Mutating a minibinder against TcmN

The target was the multifunctional cyclase-dehydratase-3-O-methyl transferase TcmN.

Target sequence: MFETYNSVFINENIDKIFRITNDLERWPEMFDEYTKVKILSQIGKRVSFEITNEQSNSWCSSRIIDEKSYVATAEREDPLFPFKYMQIVWSYKCVNGGTEMIWAQYFDTDEKANLEGDKVIQLINEHSQKNMINMKQLIESGKLS

Starting binder: QKIELKIEIDDEEKFQKLLSILKEYAKDNGNKLRVFGSEENKPGFIIDDNLNYIGSYDKEKKTFILKATPKMIEILKSKGFN

The predicted pose of the binder on its target:
Amino acid sequence: MFETYNSVFINENIDKIFRITNDLERWPEMFDEYTKVKILSQIGKRVSFEITNEQSNSWCSSRIIDEKSYVATAEREDPLFPFKYMQIVWSYKCVNGGTEMIWAQYFDTDEKANLEGDKVIQLINEHSQKNMINMKQLIESGKLS
Amino acid sequence: QKIELKIEIDDEEKFQKLLSILKEYAKDNGNKLRVFGSEENKPGFIIDDNLNYIGSYDKEKKTFILKATPKMIEILKSKGFN
């Protein structure tokens, strides 16, 4: 089982950061690969949604968003390949008057993918840091509020 | 120093007993476990407050995989595991 951890400091209030980054319908403003997110339902803290990428492929997923503990979790579903499984955790802490946003993933690769774990970790870290820096810049500049 | 253990769990009562021991140990050391990954009564994945991996349940093999210290192993043995 492999683990990835990425963090970014954002100079803004934790409640605001948590709300903005988990505003799923606004993910196309934050992630280059997504063009649309549609909320399908919400039951308690679980939000079900349909997400569409730049290739016009869509899939359904769900995310548990817990404002009281500043944690959001998801399990990767379709398309699951090249993973055998992937658990996703976003955790937020107050740090020095701002917010530390932490993304953790816990996964194994599918044997058919023929991928080295260290290579996959590197790709996830690069993609995560790019997105986290983009979110930081958008929030701190006031473009996301 | 942590060691990976594989614990056979073939019924819900045994799983809840194991989870209770892990939660109490975490509490005694100033930690808290977060349990998720499956529906309500079937947690597939456990981390602590620092996002460290603690364990996961392989439902297909009916095996709980646990990262444990020597002290945790000792406690588990005293409670009838392994």
């Amino acid at each position: 089982m492999f683990e990835t951890y990425n963090s970014v400091f954002i100079n803004e209030n934790i409640d605001k950061i948590f709300r903005i980054t988990n505003d799923l319908e606004r993910w196309p403003e934050m992630f280059d690969e997504y063009t649309k997110v549609k909320i399908l339902s919400q039951i308690g803290k679980r939000v079900s949604f349909e997400i569409t990428n730049e290739q016009s492929n869509s899939w359904c997923s769900s995310r548990i968003i817990d404002e009281k503990s500043y944690v959001a979790t998801a399990e990767r579903e379709d398309p699951l390949f090249p993973f055998k499984y992937m658990q996703i955790v976003w955790s937020y802490k107050c740090v020095n008057g701002g917010t530390e946003m932490i993304w953790a993933q816990y996964f194994d690769t599918d044997e058919k993918a023929n991928l080295e774990g260290d290579k996959v970790i590197q790709l996830i870290n690069e993609h995560s840091q790019k997105n986290m820096i983009n979110m930081k810049q958008l929030i701190e500049s006031g473009k996301l509020s | 120093q942590k060691i990976e253990l594989k614990i056979e769990i073939d019924d819900e009562e045994k799983f809840q007993k194991l989870l209770s021991i892990l939660k109490e140990y975490a509490k005694d050391n100033g930690n808290k476990l977060r349990v998720f990954g499956s529906e309500e009564n079937k947690p597939g994945f456990i981390i602590d407050d620092n996002l460290n991996y603690i364990g996961s349940y392989d439902k297909e093999k009916k095996t709980f995989i646990l990262k444990a210290t020597p002290k945790m192993i000792e406690i588990l043995k005293s409670k009838g595991f392994n």

All structures and binding effects described here were predicted, and none was measured.

1. Judged against the starting binder, which served as the reference, Leu51 to Lys, Thr63 to Glu and Lys67 to Arg greatly diminished predicted binding. The binder's loop residue Leu51 had rested against target Tyr5, Ser91 and Ile102, while Lys67 had formed a salt bridge with target Glu3. The mutant could not be placed reliably, perhaps because a charge was unwelcome in leucine's largely nonpolar site.

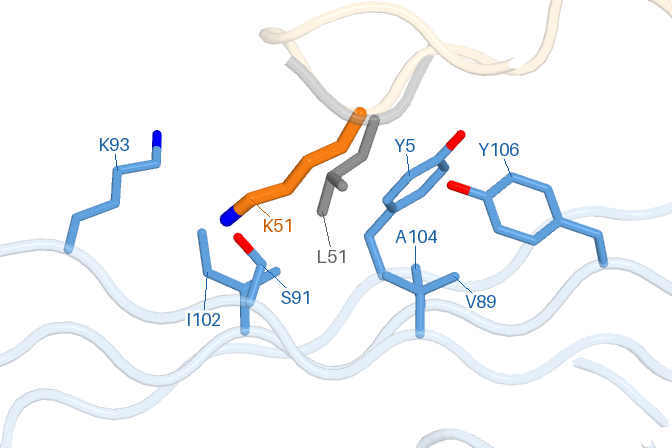
Leu51 to Lys near target Tyr5 and Ile102, with the old side chain gray, the new one orange and target residues blue. Only one of the repeated predictions is pictured each time, with dashes for its possible hydrogen bonds; the description keeps to bonds found in a majority of the models.

2. The next mutant combined Arg34 to Ser, Leu51 to Tyr and Tyr53 to Lys, and was predicted to bind far more weakly than the reference. Binder Tyr53 had lain against target Met1 and Tyr106, whereas Arg34 had only grazed the surface. No dependable complex emerged, but losing that ring or crowding the leucine site could have been responsible.

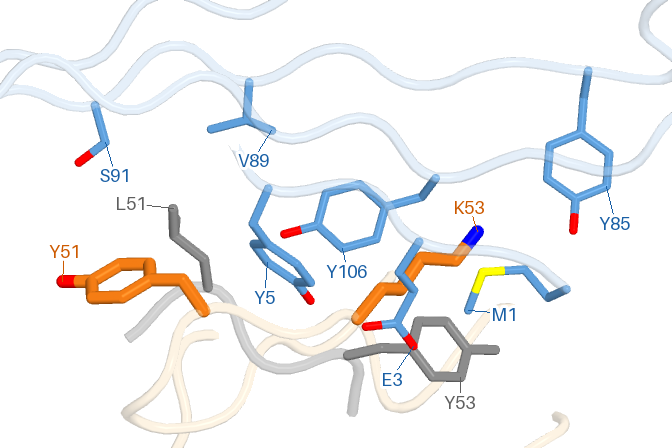
Leu51 to Tyr and Tyr53 to Lys near target Met1, Tyr5 and Tyr106.

3. According to the prediction, the mutant with Phe36 to Asn, Gly37 to His, Ile47 to Trp and Asn52 to Met bound far worse than the reference. The binder's strand residues Phe36 and Ile47 had both covered target Val89. Making one polar and the other bulky probably spoiled this packing, although the mutant's placement was uncertain.

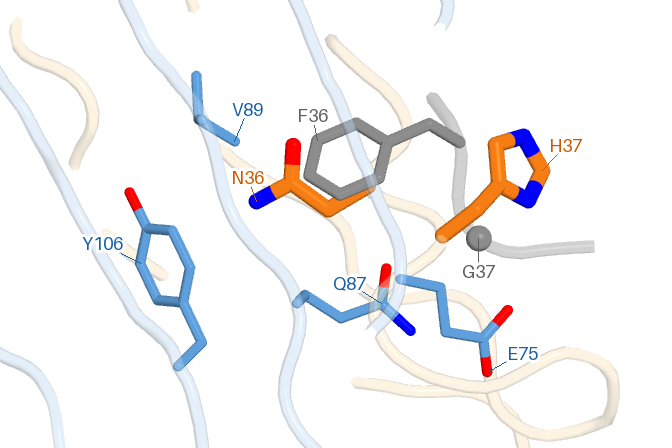
Phe36 to Asn and Gly37 to His near target Glu75, Gln87 and Val89.

4. Introduced into the binder, Arg34 to Lys, Gly37 to Leu and Leu51 to Tyr severely compromised predicted affinity. Of the replaced residues, only Leu51 had made substantial contact. Tyrosine may again have been too large there, though there was no trustworthy complex to confirm it.

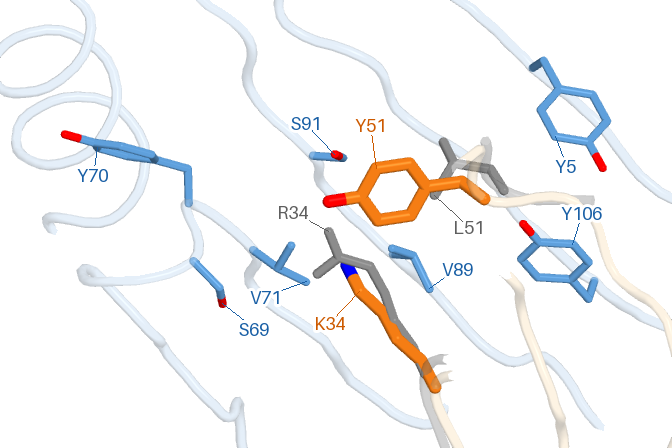
Leu51 to Tyr and Arg34 to Lys near target Tyr5, Ser69 and Val71.

5. Compared with the reference, Arg34 to Gln, Phe36 to Leu and Phe45 to Leu diminished predicted binding. Between them, the two binder rings had covered target Gln87, Val89 and Tyr106. Leucines kept the hydrophobic character but perhaps offered too little surface, and the binding position became uncertain.

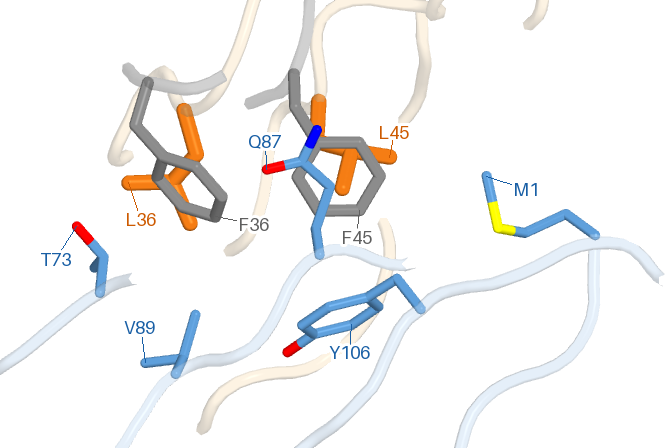
Phe45 to Leu and Phe36 to Leu near target Gln87, Val89 and Tyr106.

6. A mutant carrying Arg34 to Phe, Ile47 to Phe and Leu51 to Gly was expected to bind more weakly than the reference. Glycine removed the side chain that had met target Tyr5 and Ile102. The added rings apparently did not compensate, and no clear binding mode was found.

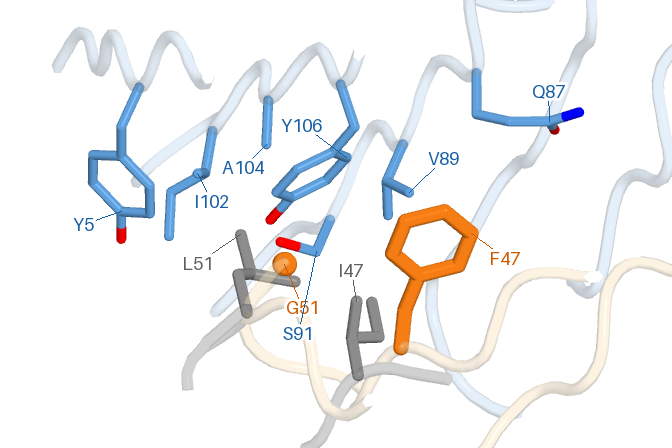
Leu51 to Gly and Ile47 to Phe near target Tyr5, Val89 and Ile102.

7. In the prediction, the Phe45 to Tyr and Tyr53 to Lys mutant bound far worse than the reference. Both original binder rings had touched target Tyr106. Burying a new hydroxyl or trading a ring for a charge might have been costly, but the complex was too uncertain to tell.

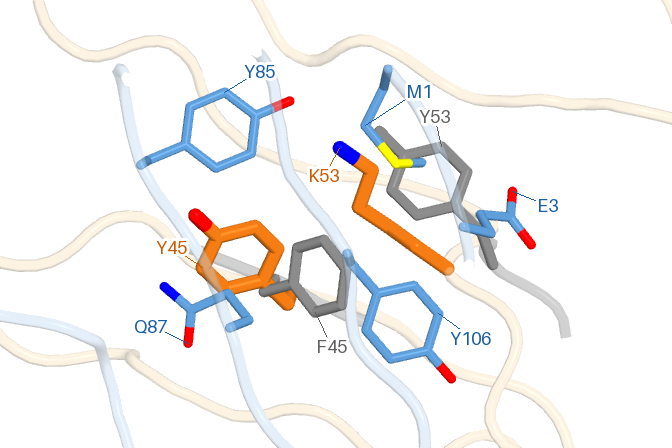
Phe45 to Tyr and Tyr53 to Lys near target Gln87 and Tyr106.

8. Together, Ile7 to Val, Ile47 to Phe, Tyr53 to Gln and Lys62 to Asp sharply lowered computed affinity. Binder positions 7 and 62 had lacked steady target contacts, so suspicion fell on the other two, both neighbors of target Tyr106. The mutant had no convincing placement, and the starting binder remained the reference.

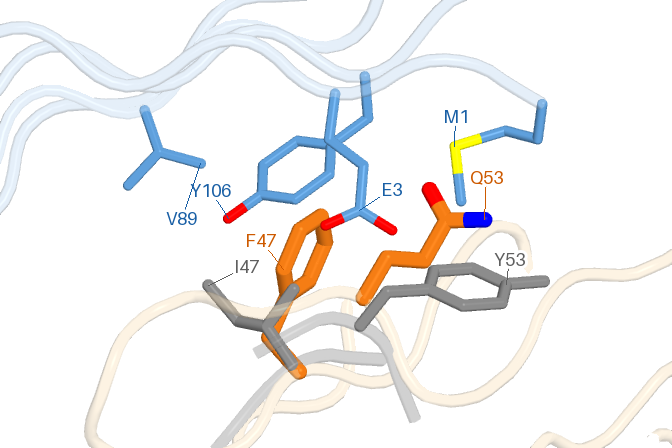
Ile47 to Phe and Tyr53 to Gln near target Met1, Val89 and Tyr106.

9. Judged against the reference, Glu39 to Ser, Lys42 to Gln, Asn52 to Lys and Ser56 to Gln improved predicted binding. The binder shifted, and previously idle positions formed hydrogen bonds: Ser39 with target Glu75, Gln42 with target Gln87 and the Arg76 backbone, and Gln56 with target Tyr85. Binder Tyr53 also gained a backbone hydrogen bond to target Glu3, which Lys52 only brushed. Removing a negative charge near target Glu75 plausibly helped, though no mutation was tested alone. This mutant became the reference.

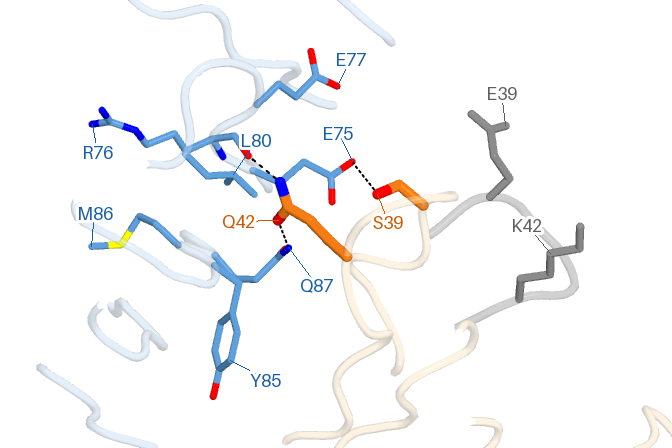
Lys42 to Gln and Glu39 to Ser near target Glu75, Arg76 and Gln87.

10. With Pro43 to Asn, Phe45 to Ile and Tyr53 to Phe, the binder was predicted to bind far more weakly than the reference. Binder positions 43 and 45 both stopped packing against target Tyr85, and position 53 lost its backbone hydrogen bond to target Glu3. New contacts, including a hydrogen bond from Asn43 to target Glu75, did not make up the difference. Losing proline may also have loosened the loop.

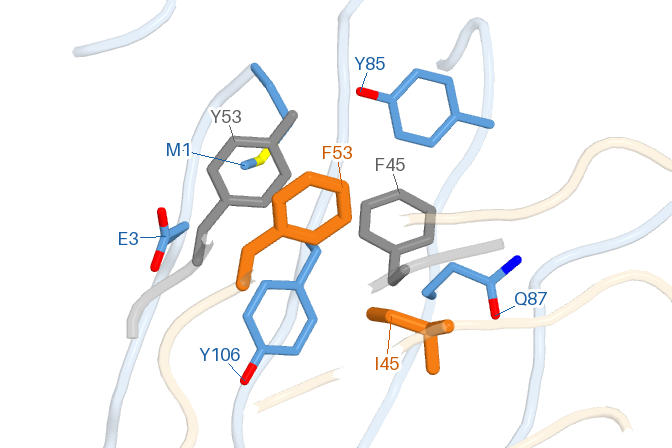
Tyr53 to Phe and Phe45 to Ile near target Glu3, Tyr85 and Tyr106.

11. As modelled, the mutant with Gln42 to Ala, Leu51 to Gly, Tyr53 to Lys and Thr63 to Glu bound far worse than the reference. Binder Ala42 lost the glutamine's hydrogen bonds, and Gly51 scarcely reached the patch that leucine had filled. The binder shifted and Lys53 found a hydrogen bond to target Gln87, seemingly a poor exchange.

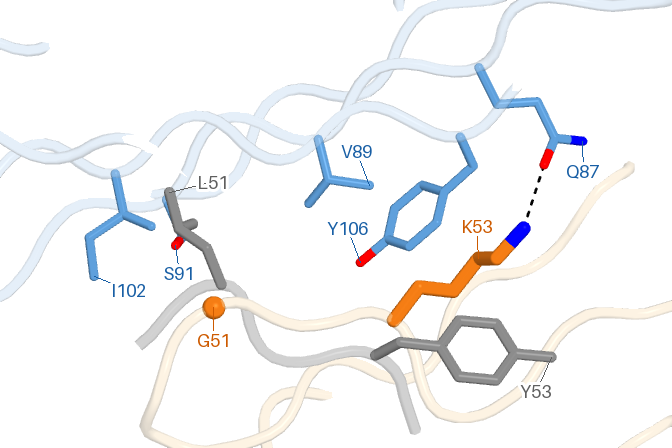
Leu51 to Gly and Tyr53 to Lys near target Gln87, Ile102 and Tyr106.

12. Introduced together, Ser38 to Ile, Phe45 to Met and Ile75 to Glu greatly improved predicted affinity. Binder Ser38 had made no lasting contact, but Ile38 nestled among target Arg46, Ser62, Arg63, Ile64, Ala74 and Glu75. Even charged residues offer nonpolar carbons for such packing. Binder residues 38 and 39 also gained backbone hydrogen bonds to target Glu75. Met45 kept the phenylalanine's partners, and the binder's own Glu75, on a helix, made no steady contact. Ile38 was therefore the likeliest cause, though unproven. All three mutations entered the reference.

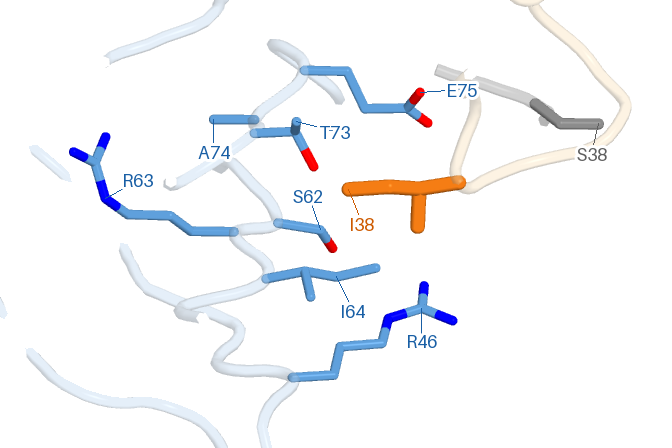
Ser38 to Ile near target Arg46, Ile64, Ala74 and Glu75.

13. Relative to that reference, Ile38 to Phe, Pro43 to Ile, Met45 to Ile and Leu51 to Glu greatly diminished predicted binding. All four binder positions had packed against the target, and no reliable complex remained. A ring may have overfilled the site at 38, while glutamate at 51 would have faced nonpolar target Ile102 and Ala104.

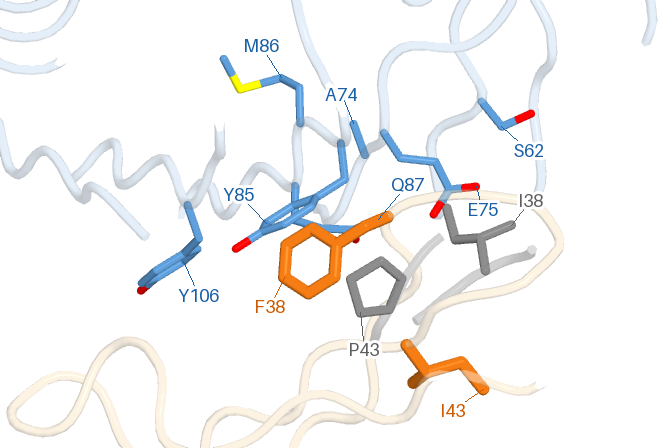
Ile38 to Phe and Pro43 to Ile near target Ser62, Ala74 and Tyr85.

14. A mutant pairing Gln42 to Lys with Gly44 to Ile was predicted to bind more strongly than the reference. The restored Lys42 still lay against target Glu75 and Leu80 but gave up the glutamine's hydrogen bonds, and Ile44 made no steady target contact. Elsewhere, binder Arg34 gained a hydrogen bond to target Ser91, and Phe36 reached target Ile88, while Met45 left target Tyr85. These contacts did not clearly explain the gain. Isoleucine favors strands far more than glycine does, so it may have steadied the binder. This mutant became the reference.

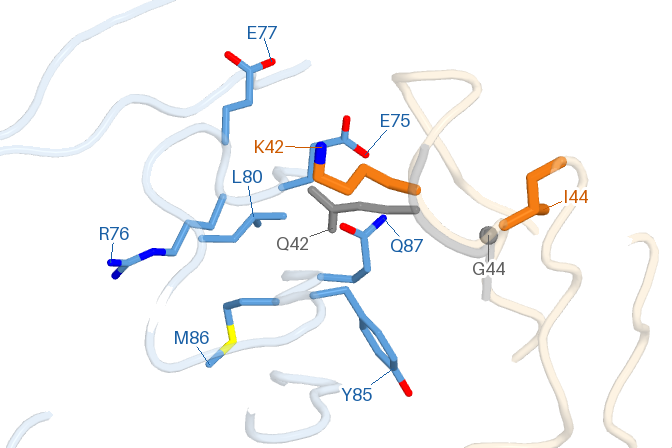
Gln42 to Lys and Gly44 to Ile near target Glu75, Leu80 and Gln87.

15. According to the prediction, the mutant with Ile3 to Glu, Lys6 to Glu, Ile38 to Leu and Ser39 to Glu bound far worse than the reference. The first two mutations lay outside the interface. Binder Leu38 lost nearly all the isoleucine's packing, and Glu39 brought a like charge close to target Glu75 in place of hydrogen bonds. Either repulsion or leucine's different branching could have dislodged the loop.

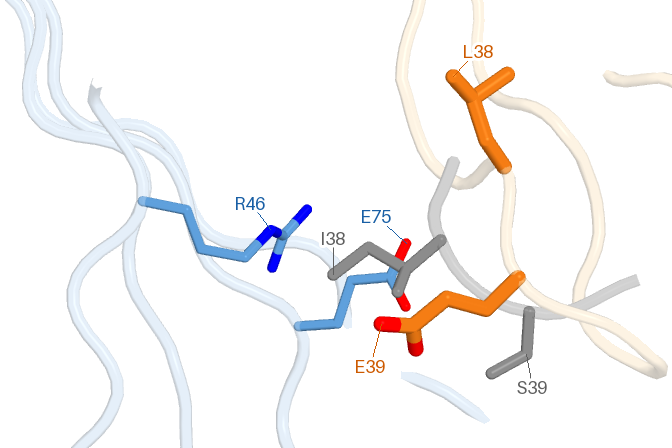
Ile38 to Leu and Ser39 to Glu near target Arg46 and Glu75.

16. Placed in the binder, Phe36 to Ile, Met45 to Val and Tyr53 to Gln compromised predicted affinity. Binder Val45 and Gln53 kept their predecessors' partners, but Ile36 held only target Thr73 and Val89, losing Gln87, Ile88 and Tyr106. This suggested that the ring's breadth at position 36 mattered.

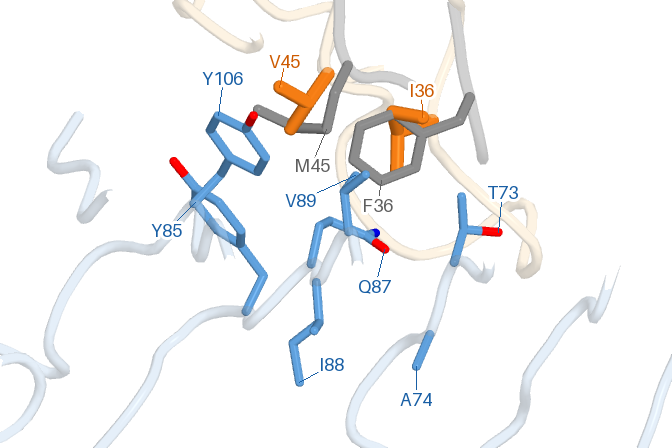
Phe36 to Ile and Met45 to Val near target Thr73, Gln87 and Val89.

17. Judged against the reference, Ile38 to Ser, Lys42 to Gly, Ile47 to Phe and Tyr53 to Lys greatly diminished predicted binding. Binder Ser38 still hydrogen-bonded to target Glu75 but lost the isoleucine's packing, and Gly42 no longer reached target Leu80. The binder shifted, and Lys53 formed a salt bridge with target Glu3. Polar contacts again seemed unable to replace lost packing.

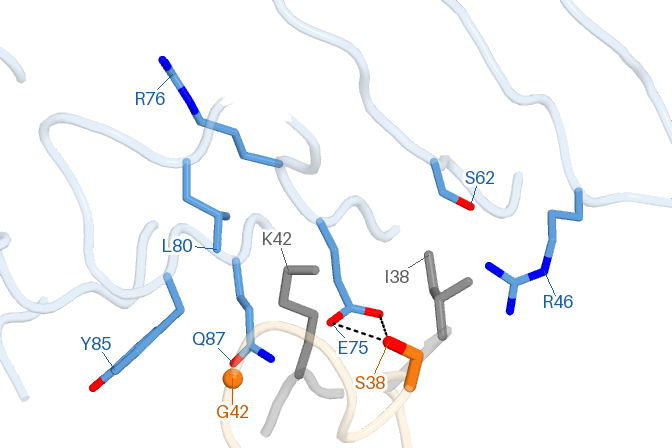
Ile38 to Ser and Lys42 to Gly near target Arg46, Glu75 and Leu80.

The best design overall was mutant 14, with a confidently modelled interface and far better predicted binding than the start. It carried Ser38 to Ile, Glu39 to Ser, Gly44 to Ile, Phe45 to Met, Asn52 to Lys, Ser56 to Gln and Ile75 to Glu.

Final binder: QKIELKIEIDDEEKFQKLLSILKEYAKDNGNKLRVFGISENKPIMIIDDNLKYIGQYDKEKKTFILKATPKMIEELKSKGFN

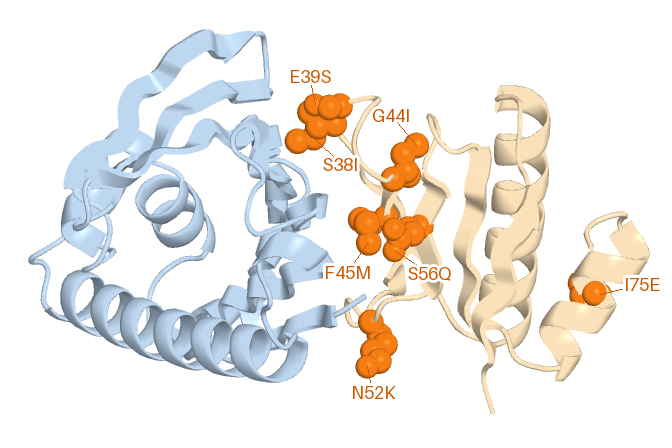
The final complex, with the target pale blue, the binder pale orange and side chains that differ from the start as orange spheres.

The predictions favored a binder that spread well-fitted hydrophobic side chains across the target's strands. Binder Ile38 occupied the site around target Ile64 and Ala74, Phe36 laid a broad ring over target Gln87 through Val89, and Leu51 met target Tyr5, Ile102 and Ala104. Binder Met45, Ile47 and Tyr53 gathered around target Tyr106, while Pro43 rested on target Tyr85. Polar partners completed the interface: binder Ser39 for target Glu75, Gln56 for target Tyr85, Arg34 for target Ser91, and Lys52 in a salt bridge with target Glu3.

Because mutations always came in groups, preferences at single positions remained inferences. Within that limit, the predictions favored keeping isoleucine at binder position 38, leucine at 51 and tyrosine at 53, and avoiding smaller side chains at 36, negative charge at 39, alanine or glycine at 42, and aromatic bulk at 47.